The target was the bacterial very short patch repair endonuclease.

Target sequence: MSGESLRSNGAAGRSRATTHRIMSAVRDRDSIAELAIRRRLWANGFRYRLRAKVIGKPDLIFRRQRIAVFVDGDLWHGNSWRVRGLPSFEAQFPTNTAWWVAKIRRTMERDAAVNQALSEQEWTVLRFWESDVLAEPDRVAHAIANAVKPDRPYAPLPLSQLERKRRGSVGARAAR

Starting minibinder sequence: MRRPLTAAEREALRRAFERLDREIRELPSEDGPRPTIFVVRLSDDPDPARRRIRYAYRLGGERRSLEATVDLRRAR

Predicted complex (target, then binder):
């Protein structure tokens, strides 16, 4: 008895397994990018909070200063086509294009709603592309540090092994 | 926050936030610089019936911003 029912056709179209892999890869990259920022902020004496009960679930916050920081995955927040050098937003999705476009645009609308809600509560919202964090983590961490306490010195950190590996393999436009 | 905004006032702000957010994310790119690092703030206007939305960002190393002023009186 086969439950061959149906993964049926392997025909064209993006499969659910393919979709799952794309989503998983984005999460892995975001995690490394978030750690890169956190490591540098912590080393420089900045004490952020994680998992705060704040609108939009910021990746980290500074509660006293009302600063909320988001590291946006390039795919889900609409920047992957630029990172990949594609001619348009739609070119990212050769199949199921309309479905993907609608899903990604809904995420961008949600981002704007989060920006509004936080701003109405007098938060300053900082957003960074994951790809930019991976390419230049000290520049991003320094920008956050300046927003929190502009007169505090900032010292860069060397790239970790994981950061080097991810930077070298992910199309950070690299260094060269 | 001074006074709570009405639902209509929040909707007027929502439309402006969505427009600015879309505009920044759809800026042209020719394999070159793209908007990076942006700061979103809502601030008061000298006219208390207005609000200013500012998206500050970086493009090609340059600091730029997009702004909108929303007149809350028109939101009713």
């Amino acid at each position: 008895m086969s439950g061959e029912s149906l993964r049926s056709n392997g025909a064209a179209g993006r499969s659910r397994a393919t979709t799952h892999r794309i989503m998983s890869a984005v999460r892995d990259r975001d995690s490394i990018a978030e750690l890169a920022i956190r490591r540098r902020l912590w080393a420089n004496g900045f004490r952020y909070r994680l998992r705060a009960k704040v609108i939009g679930k910021p990746d980290l916050i500074f509660r006293r200063q009302r600063i909320a920081v988001f590291v946006d995955g390039d795919l889900w927040h609409g920047n992957s086509w630029r990172v990949r050098g594609l001619p348009s937003f739609e070119a990212q999705f050769p199949t199921n294009t309309a479905w993907w476009v609608a899903k990604i645009r809904r995420t961008m609308e949600r981002d704007a709603a989060v920006n509004q809600a936080l701003s109405e509560q007098e938060w300053t919202v900082l957003r960074f592309w994951e790809s930019d964090v991976l390419a230049e983590p000290d520049r991003v961490a320094h920008a956050i540090a300046n927003a929190v306490k502009p007169d505090r010195p900032y010292a860069p950190l060397p790239l970790s092994q994981l950061e080097r590996k991810r930077r070298g393999s992910v199309g950070a436009r690299a260094a060269r | 926050m001074r006074r709570p905004l009405t639902a209509a006032e929040r909707e007027a702000l929502r439309r402006a936030f969505e427009r600015l957010d879309r505009e920044i994310r759809e800026l042209p790119s020719e394999d070159g610089p793209r908007p990076t690092i942006f700061v979103v703030r809502l601030s008061d206007d000298p006219d208390p019936a207005r609000r200013r939305i500012r998206y500050a960002y970086r493009l090609g190393g340059e600091r730029r911003s997009l702004e909108a002023t929303v007149d809350l009186r028109r939101a009713r």

All structures and all effects of sequence changes described here were predicted by computation, not measured.

In round 1, the binder substitutions p.Asp21Lys/p.Glu26Asp were predicted to be severely damaging. In the first helix of the starting design, Asp21 had rested against target Ala112 and hydrogen-bonded to target Asn115, while Glu26 formed a salt bridge with target Arg105. The variant could not be placed reliably. Reversing one charge and shortening the other side chain may have disrupted both polar contacts, and the starting design remained the current lead.

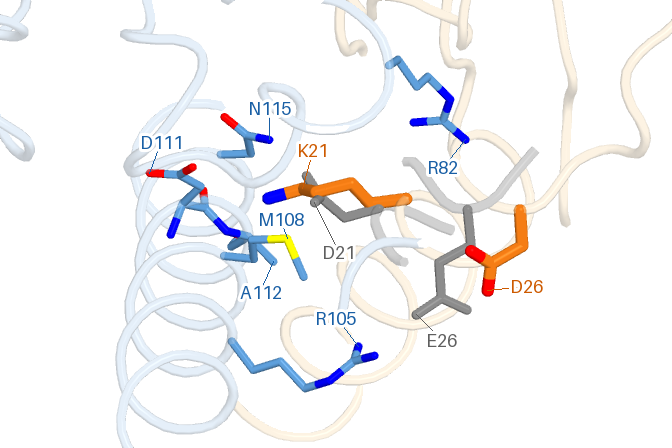
p.Asp21Lys/p.Glu26Asp overlaid on the earlier pose, with old side chains in gray, new ones in orange and target residues, including Arg105, Ala112 and Asn115, in blue. Only one of the repeated predictions is pictured each time, with dashes for its possible hydrogen bonds; the discussion ignores those that don't recur across predictions.

Round 2 tested p.Val40Leu, which the calculation strongly disfavored. Val40, in the binder's first strand, touched target Asn115 and shared a backbone hydrogen bond with target Val125. Leucine kept both contacts and added packing against target Val125 and Arg127, but binder Arg25 lost its salt bridge to target Asp72. The longer side chain may have crowded this site and disturbed the binder's helix. Valine was retained.

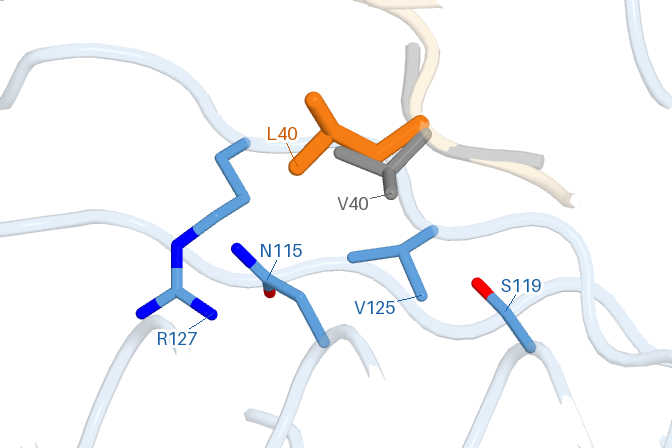
p.Val40Leu beside target Asn115, Val125 and Arg127.

In round 3, p.Phe17Tyr/p.Val39Pro made the design far less likely to bind, by the model. Binder Phe17 had lain against the target helix at Asn115, Gln116 and Ser119, and binder Val39 against target Leu126; the variant had no dependable binding mode. Proline lacks a backbone NH and often distorts strands, and the tyrosine hydroxyl needs extra room, so either could have been responsible. Neither was kept.

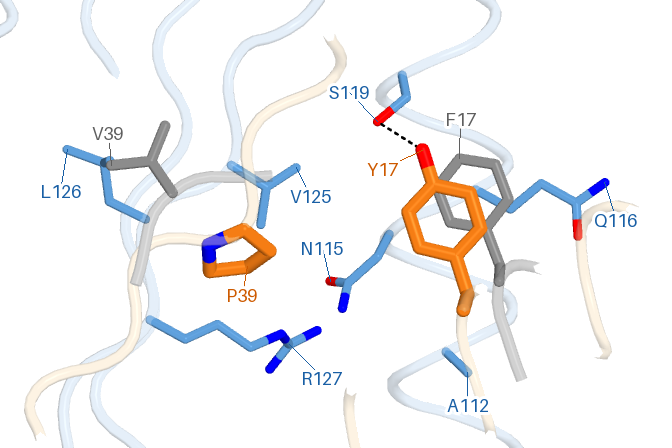
p.Phe17Tyr/p.Val39Pro with target Asn115, Gln116, Ser119 and Leu126.

The round 4 substitution, p.Phe17Glu, was predicted to be highly deleterious and was discarded. It replaced the ring covering target Asn115, Gln116 and Ser119 with a flexible, charged side chain, and no convincing complex emerged. Although those target residues are polar, they probably offered a surface better suited to a broad ring than to a carboxylate, which is costly to remove from water.

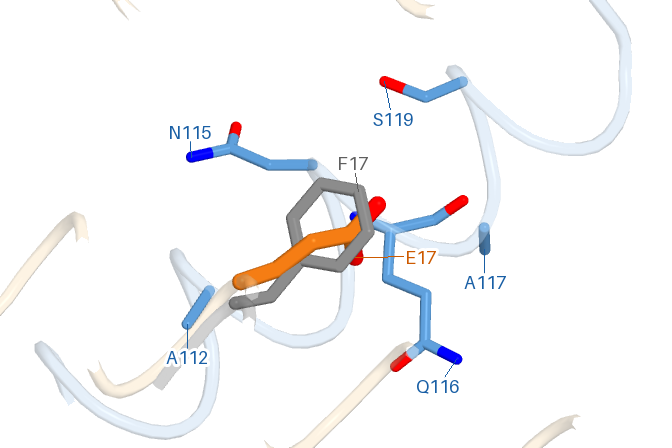
p.Phe17Glu overlaid on the earlier pose near target Asn115, Gln116 and Ser119.

Round 5 introduced p.Phe38Ile, which was predicted to be advantageous. In the binder's first strand, Phe38 had both paired with the backbone of target Arg127 and packed against that residue. Isoleucine preserved only the backbone hydrogen bond, while neighboring binder Ile37 gained contact with target Ala143. Beta-branched residues suit extended backbones, which may have mattered more than the lost packing. This variant became the current lead.

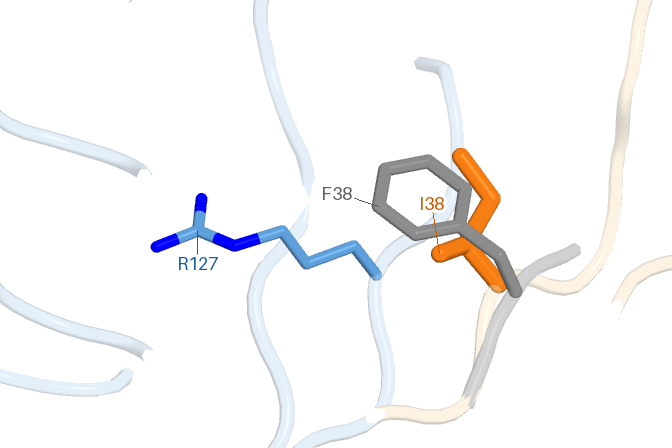
p.Phe38Ile next to target Arg127.

In round 6, p.Arg34Glu was predicted to destabilize the complex greatly. Arg34, in a binder loop, had leaned on target Arg82 and hydrogen-bonded to its backbone. With glutamate the binder shifted, residue 34 only grazed target Arg139, and binder Arg14 lost its backbone hydrogen bond to target Gln116. A carboxylate cannot replace arginine as a hydrogen-bond donor, and nearby target Asp132 may have repelled it. The current lead was unchanged.

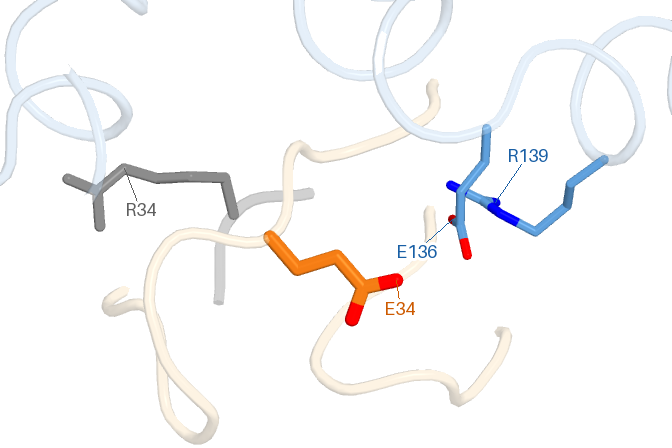
p.Arg34Glu near target Glu136 and Arg139, with the old binder overlaid on the new pose.

Round 7 examined p.Asp21Lys alone, and the calculation heavily disfavored it. Binder Asp21 sat against target Ala112 in the current lead, whereas the lysine variant could not be positioned with any certainty and was dropped. Its length or positive charge presumably fitted poorly against the target helix. This substitution could have sufficed to explain round 1, leaving the effect of p.Glu26Asp unknown.

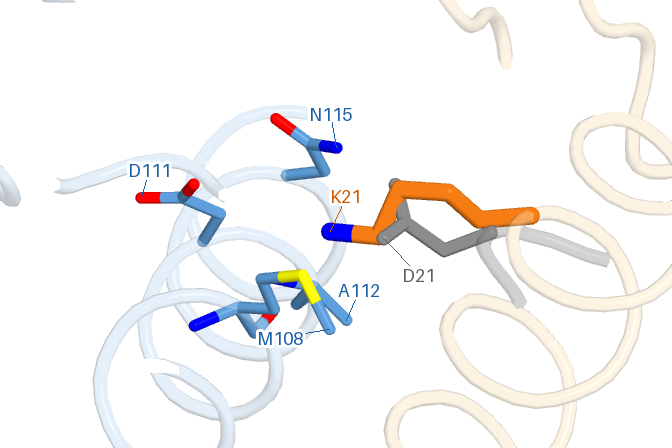
p.Asp21Lys overlaid on the earlier pose beside target Met108, Asp111, Ala112 and Asn115.

In round 8, p.Ile38Arg/p.Val40Arg was predicted to be very damaging. These binder residues had paired with the backbones of target Arg127 and Val125, respectively, but no trustworthy arrangement was obtained after the change. Two long cationic side chains near target Arg127 could have caused both crowding and repulsion. Their separate effects were unresolved, and both were rejected.

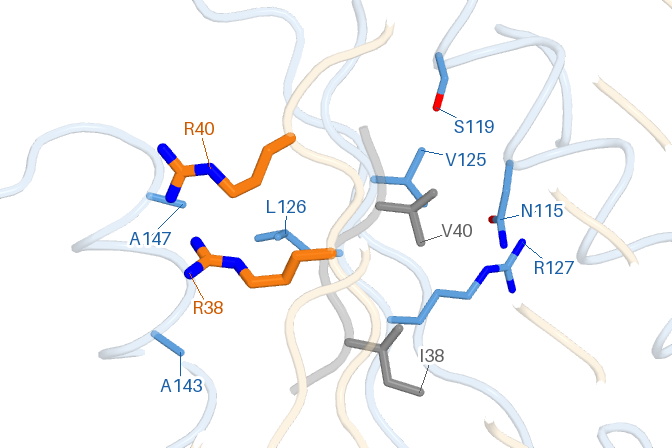
p.Ile38Arg/p.Val40Arg overlaid on the earlier pose along target Val125, Leu126 and Arg127.

Round 9 combined p.Arg2Phe/p.Phe17Ile, giving a design much less likely to bind, by the model. Binder Arg2 had only brushed target Glu122, whereas Phe17 had covered target Asn115, Gln116 and Ser119. The variant's placement was uncertain, and it was not carried forward. Loss of the ring at position 17 seemed the likelier cause, in keeping with round 4, although it was not isolated.

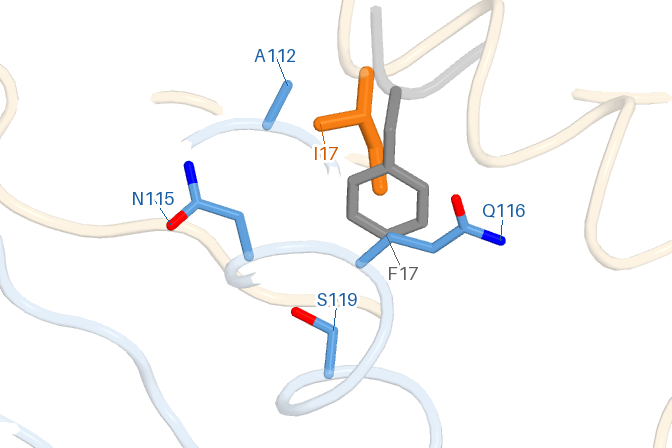
p.Phe17Ile facing target Ala112, Asn115, Gln116 and Ser119.

In round 10, p.Leu42Met was predicted to stabilize the complex and entered the current lead. At this position in the binder's first strand, leucine and methionine both lay against target Ser119 and Glu120. The contacts therefore did not explain the gain, although an unbranched, flexible side chain may have fitted that surface more easily.

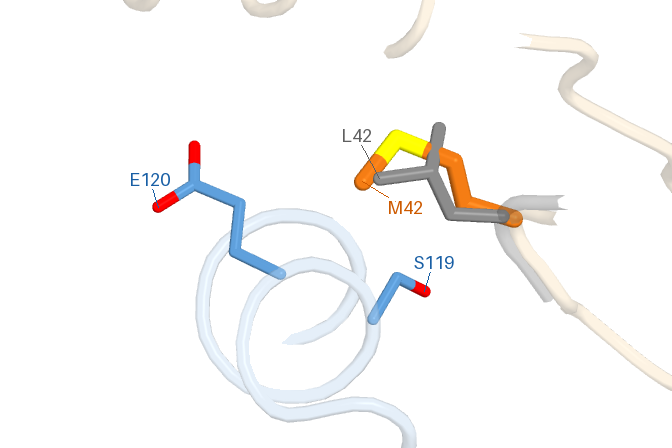
p.Leu42Met against target Ser119 and Glu120.

The round 11 pair, p.Arg34Tyr/p.Ile37Asp, was predicted to be beneficial. By then, binder Arg34 made only glancing contact with target Val83. Tyrosine nestled among target Asn79, Arg82, Val83, Trp129 and Ala175, hydrogen-bonding to target Asp132 and the Ala175 backbone. In the same binder loop, Ile37 had contacted target Phe128, Arg139 and Ala143. Aspartate kept the Phe128 contact and formed a salt bridge with Arg139, despite lying near the like charge of target Asp132. Binder Thr36 also gained a hydrogen bond to that aspartate, and binder Arg58 came to rest on target Arg139. Firmer anchoring of the loop was a plausible explanation, but neither substitution could be credited alone. Both joined the current lead.

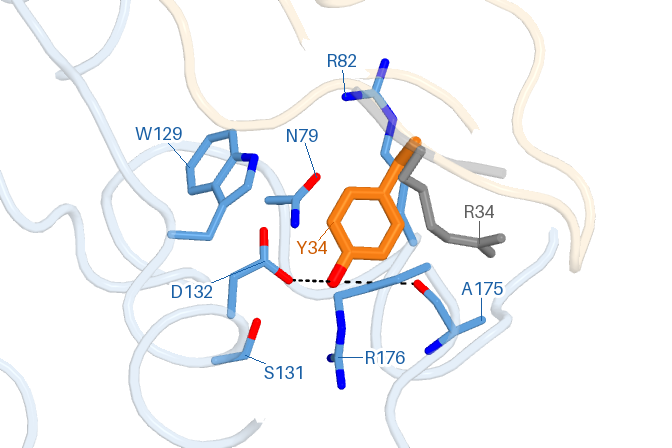
p.Arg34Tyr among target Asn79, Arg82, Trp129, Asp132 and Ala175.

In round 12, p.Leu27Ala was predicted to be neutral. Leu27, in the binder loop, had scarcely reached target Arg82, and alanine hydrogen-bonded to that residue through its backbone. The leucine side chain thus appeared to contribute little, and the current lead was kept.

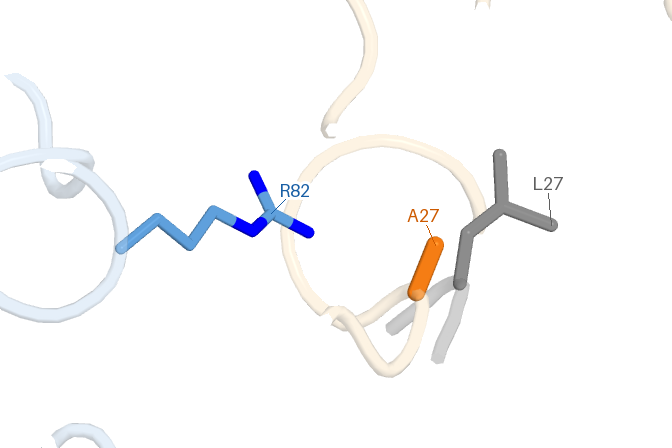
p.Leu27Ala beside target Arg82.

Round 13 tested p.Asp21Val/p.Arg25Val, which was disfavored by the calculation and not adopted. Binder Val21 kept the contact with target Ala112 and added target Met108. Binder Val25 preserved arginine's contact with Met108 and backbone hydrogen bond to target Arg82, while also engaging target Gly78 and Trp81. Elsewhere, binder Arg10 lost contact with target Glu120, and binder Glu18 approached the like-charged target Glu109. These changes, or the low helix propensity of two valines, may have outweighed the added contacts.

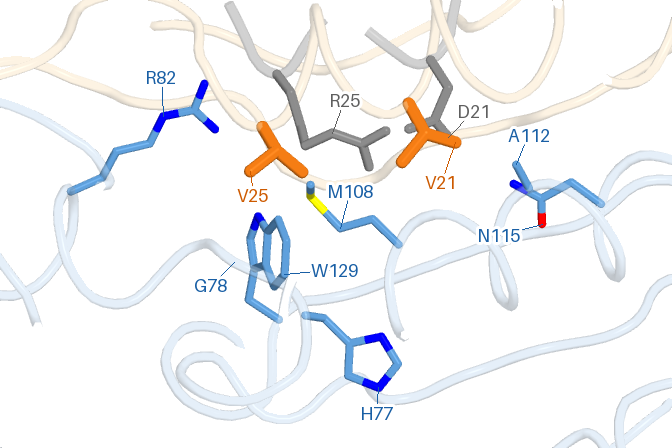
p.Asp21Val/p.Arg25Val with target Gly78, Arg82, Met108 and Ala112.

In round 14, p.Arg25Asp/p.Leu27Ala was predicted to be tolerated, without displacing the current lead. Like arginine, binder Asp25 touched target Met108 and used its backbone to hydrogen-bond to target Arg82. Binder Ala27 made a similar bond, and binder Asp21 regained its hydrogen bond to target Asn115. A positive charge at position 25 therefore seemed dispensable at this stage, perhaps because its contacts did not depend on charge.

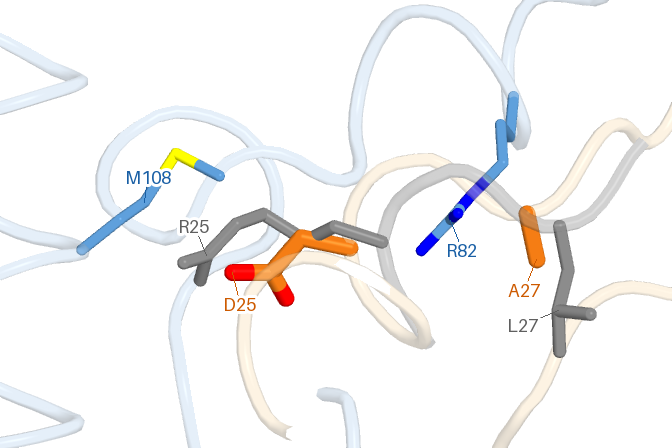
p.Arg25Asp/p.Leu27Ala near target Arg82 and Met108.

Round 15 introduced p.Arg14Gly, which the calculation neither favored nor disfavored. Both residues at this position in the binder's first helix made only marginal contact with target Gln116, suggesting that the side chain added little to the interface. The substitution was not retained.

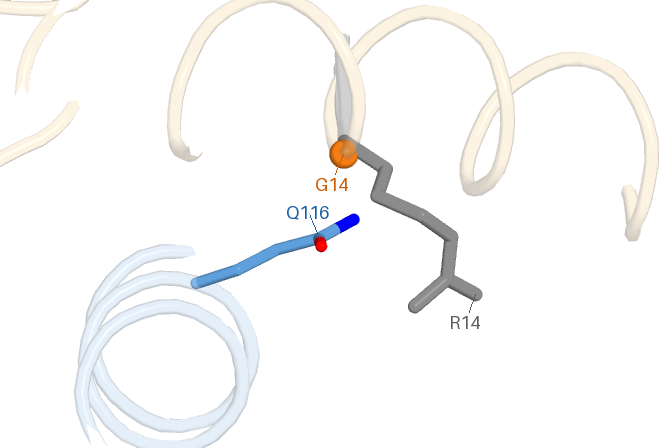
p.Arg14Gly next to target Gln116.

The best design was that of round 11, carrying p.Arg34Tyr/p.Ile37Asp/p.Phe38Ile/p.Leu42Met. Its interface was predicted with confidence, and it was far more likely to bind than the starting design, by the model.

Final minibinder sequence: MRRPLTAAEREALRRAFERLDREIRELPSEDGPYPTDIVVRMSDDPDPARRRIRYAYRLGGERRSLEATVDLRRAR

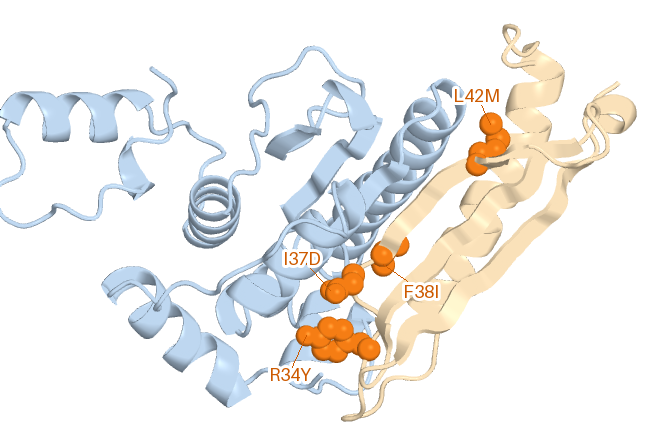
The whole final complex, with the target in pale blue, the binder in pale orange and side chains that differ from the start as orange spheres.

Overall, the predictions favored a binder strand paired with the backbone of target Val125 and Arg127, with compact beta-branched residues at positions 38 to 40 and methionine at 42 against target Ser119 and Glu120. In the binder helix, they favored keeping phenylalanine at 17 over target Asn115, Gln116 and Ser119, and the short, acidic aspartate at 21 beside target Ala112. In the binder loop, they favored tyrosine at 34 together with aspartate at 37, supplying aromatic packing, a hydrogen bond to target Asp132 and a salt bridge to target Arg139. Binder positions 14 and 27 tolerated smaller residues, and 25 accepted aspartate alongside Ala27. The predictions argued against glutamate at 17 or 34, lysine at 21 and leucine at 40. On the evidence of combined substitutions only, they also argued against proline or arginines in the pairing strand, tyrosine or isoleucine at 17, and valines at 21 and 25.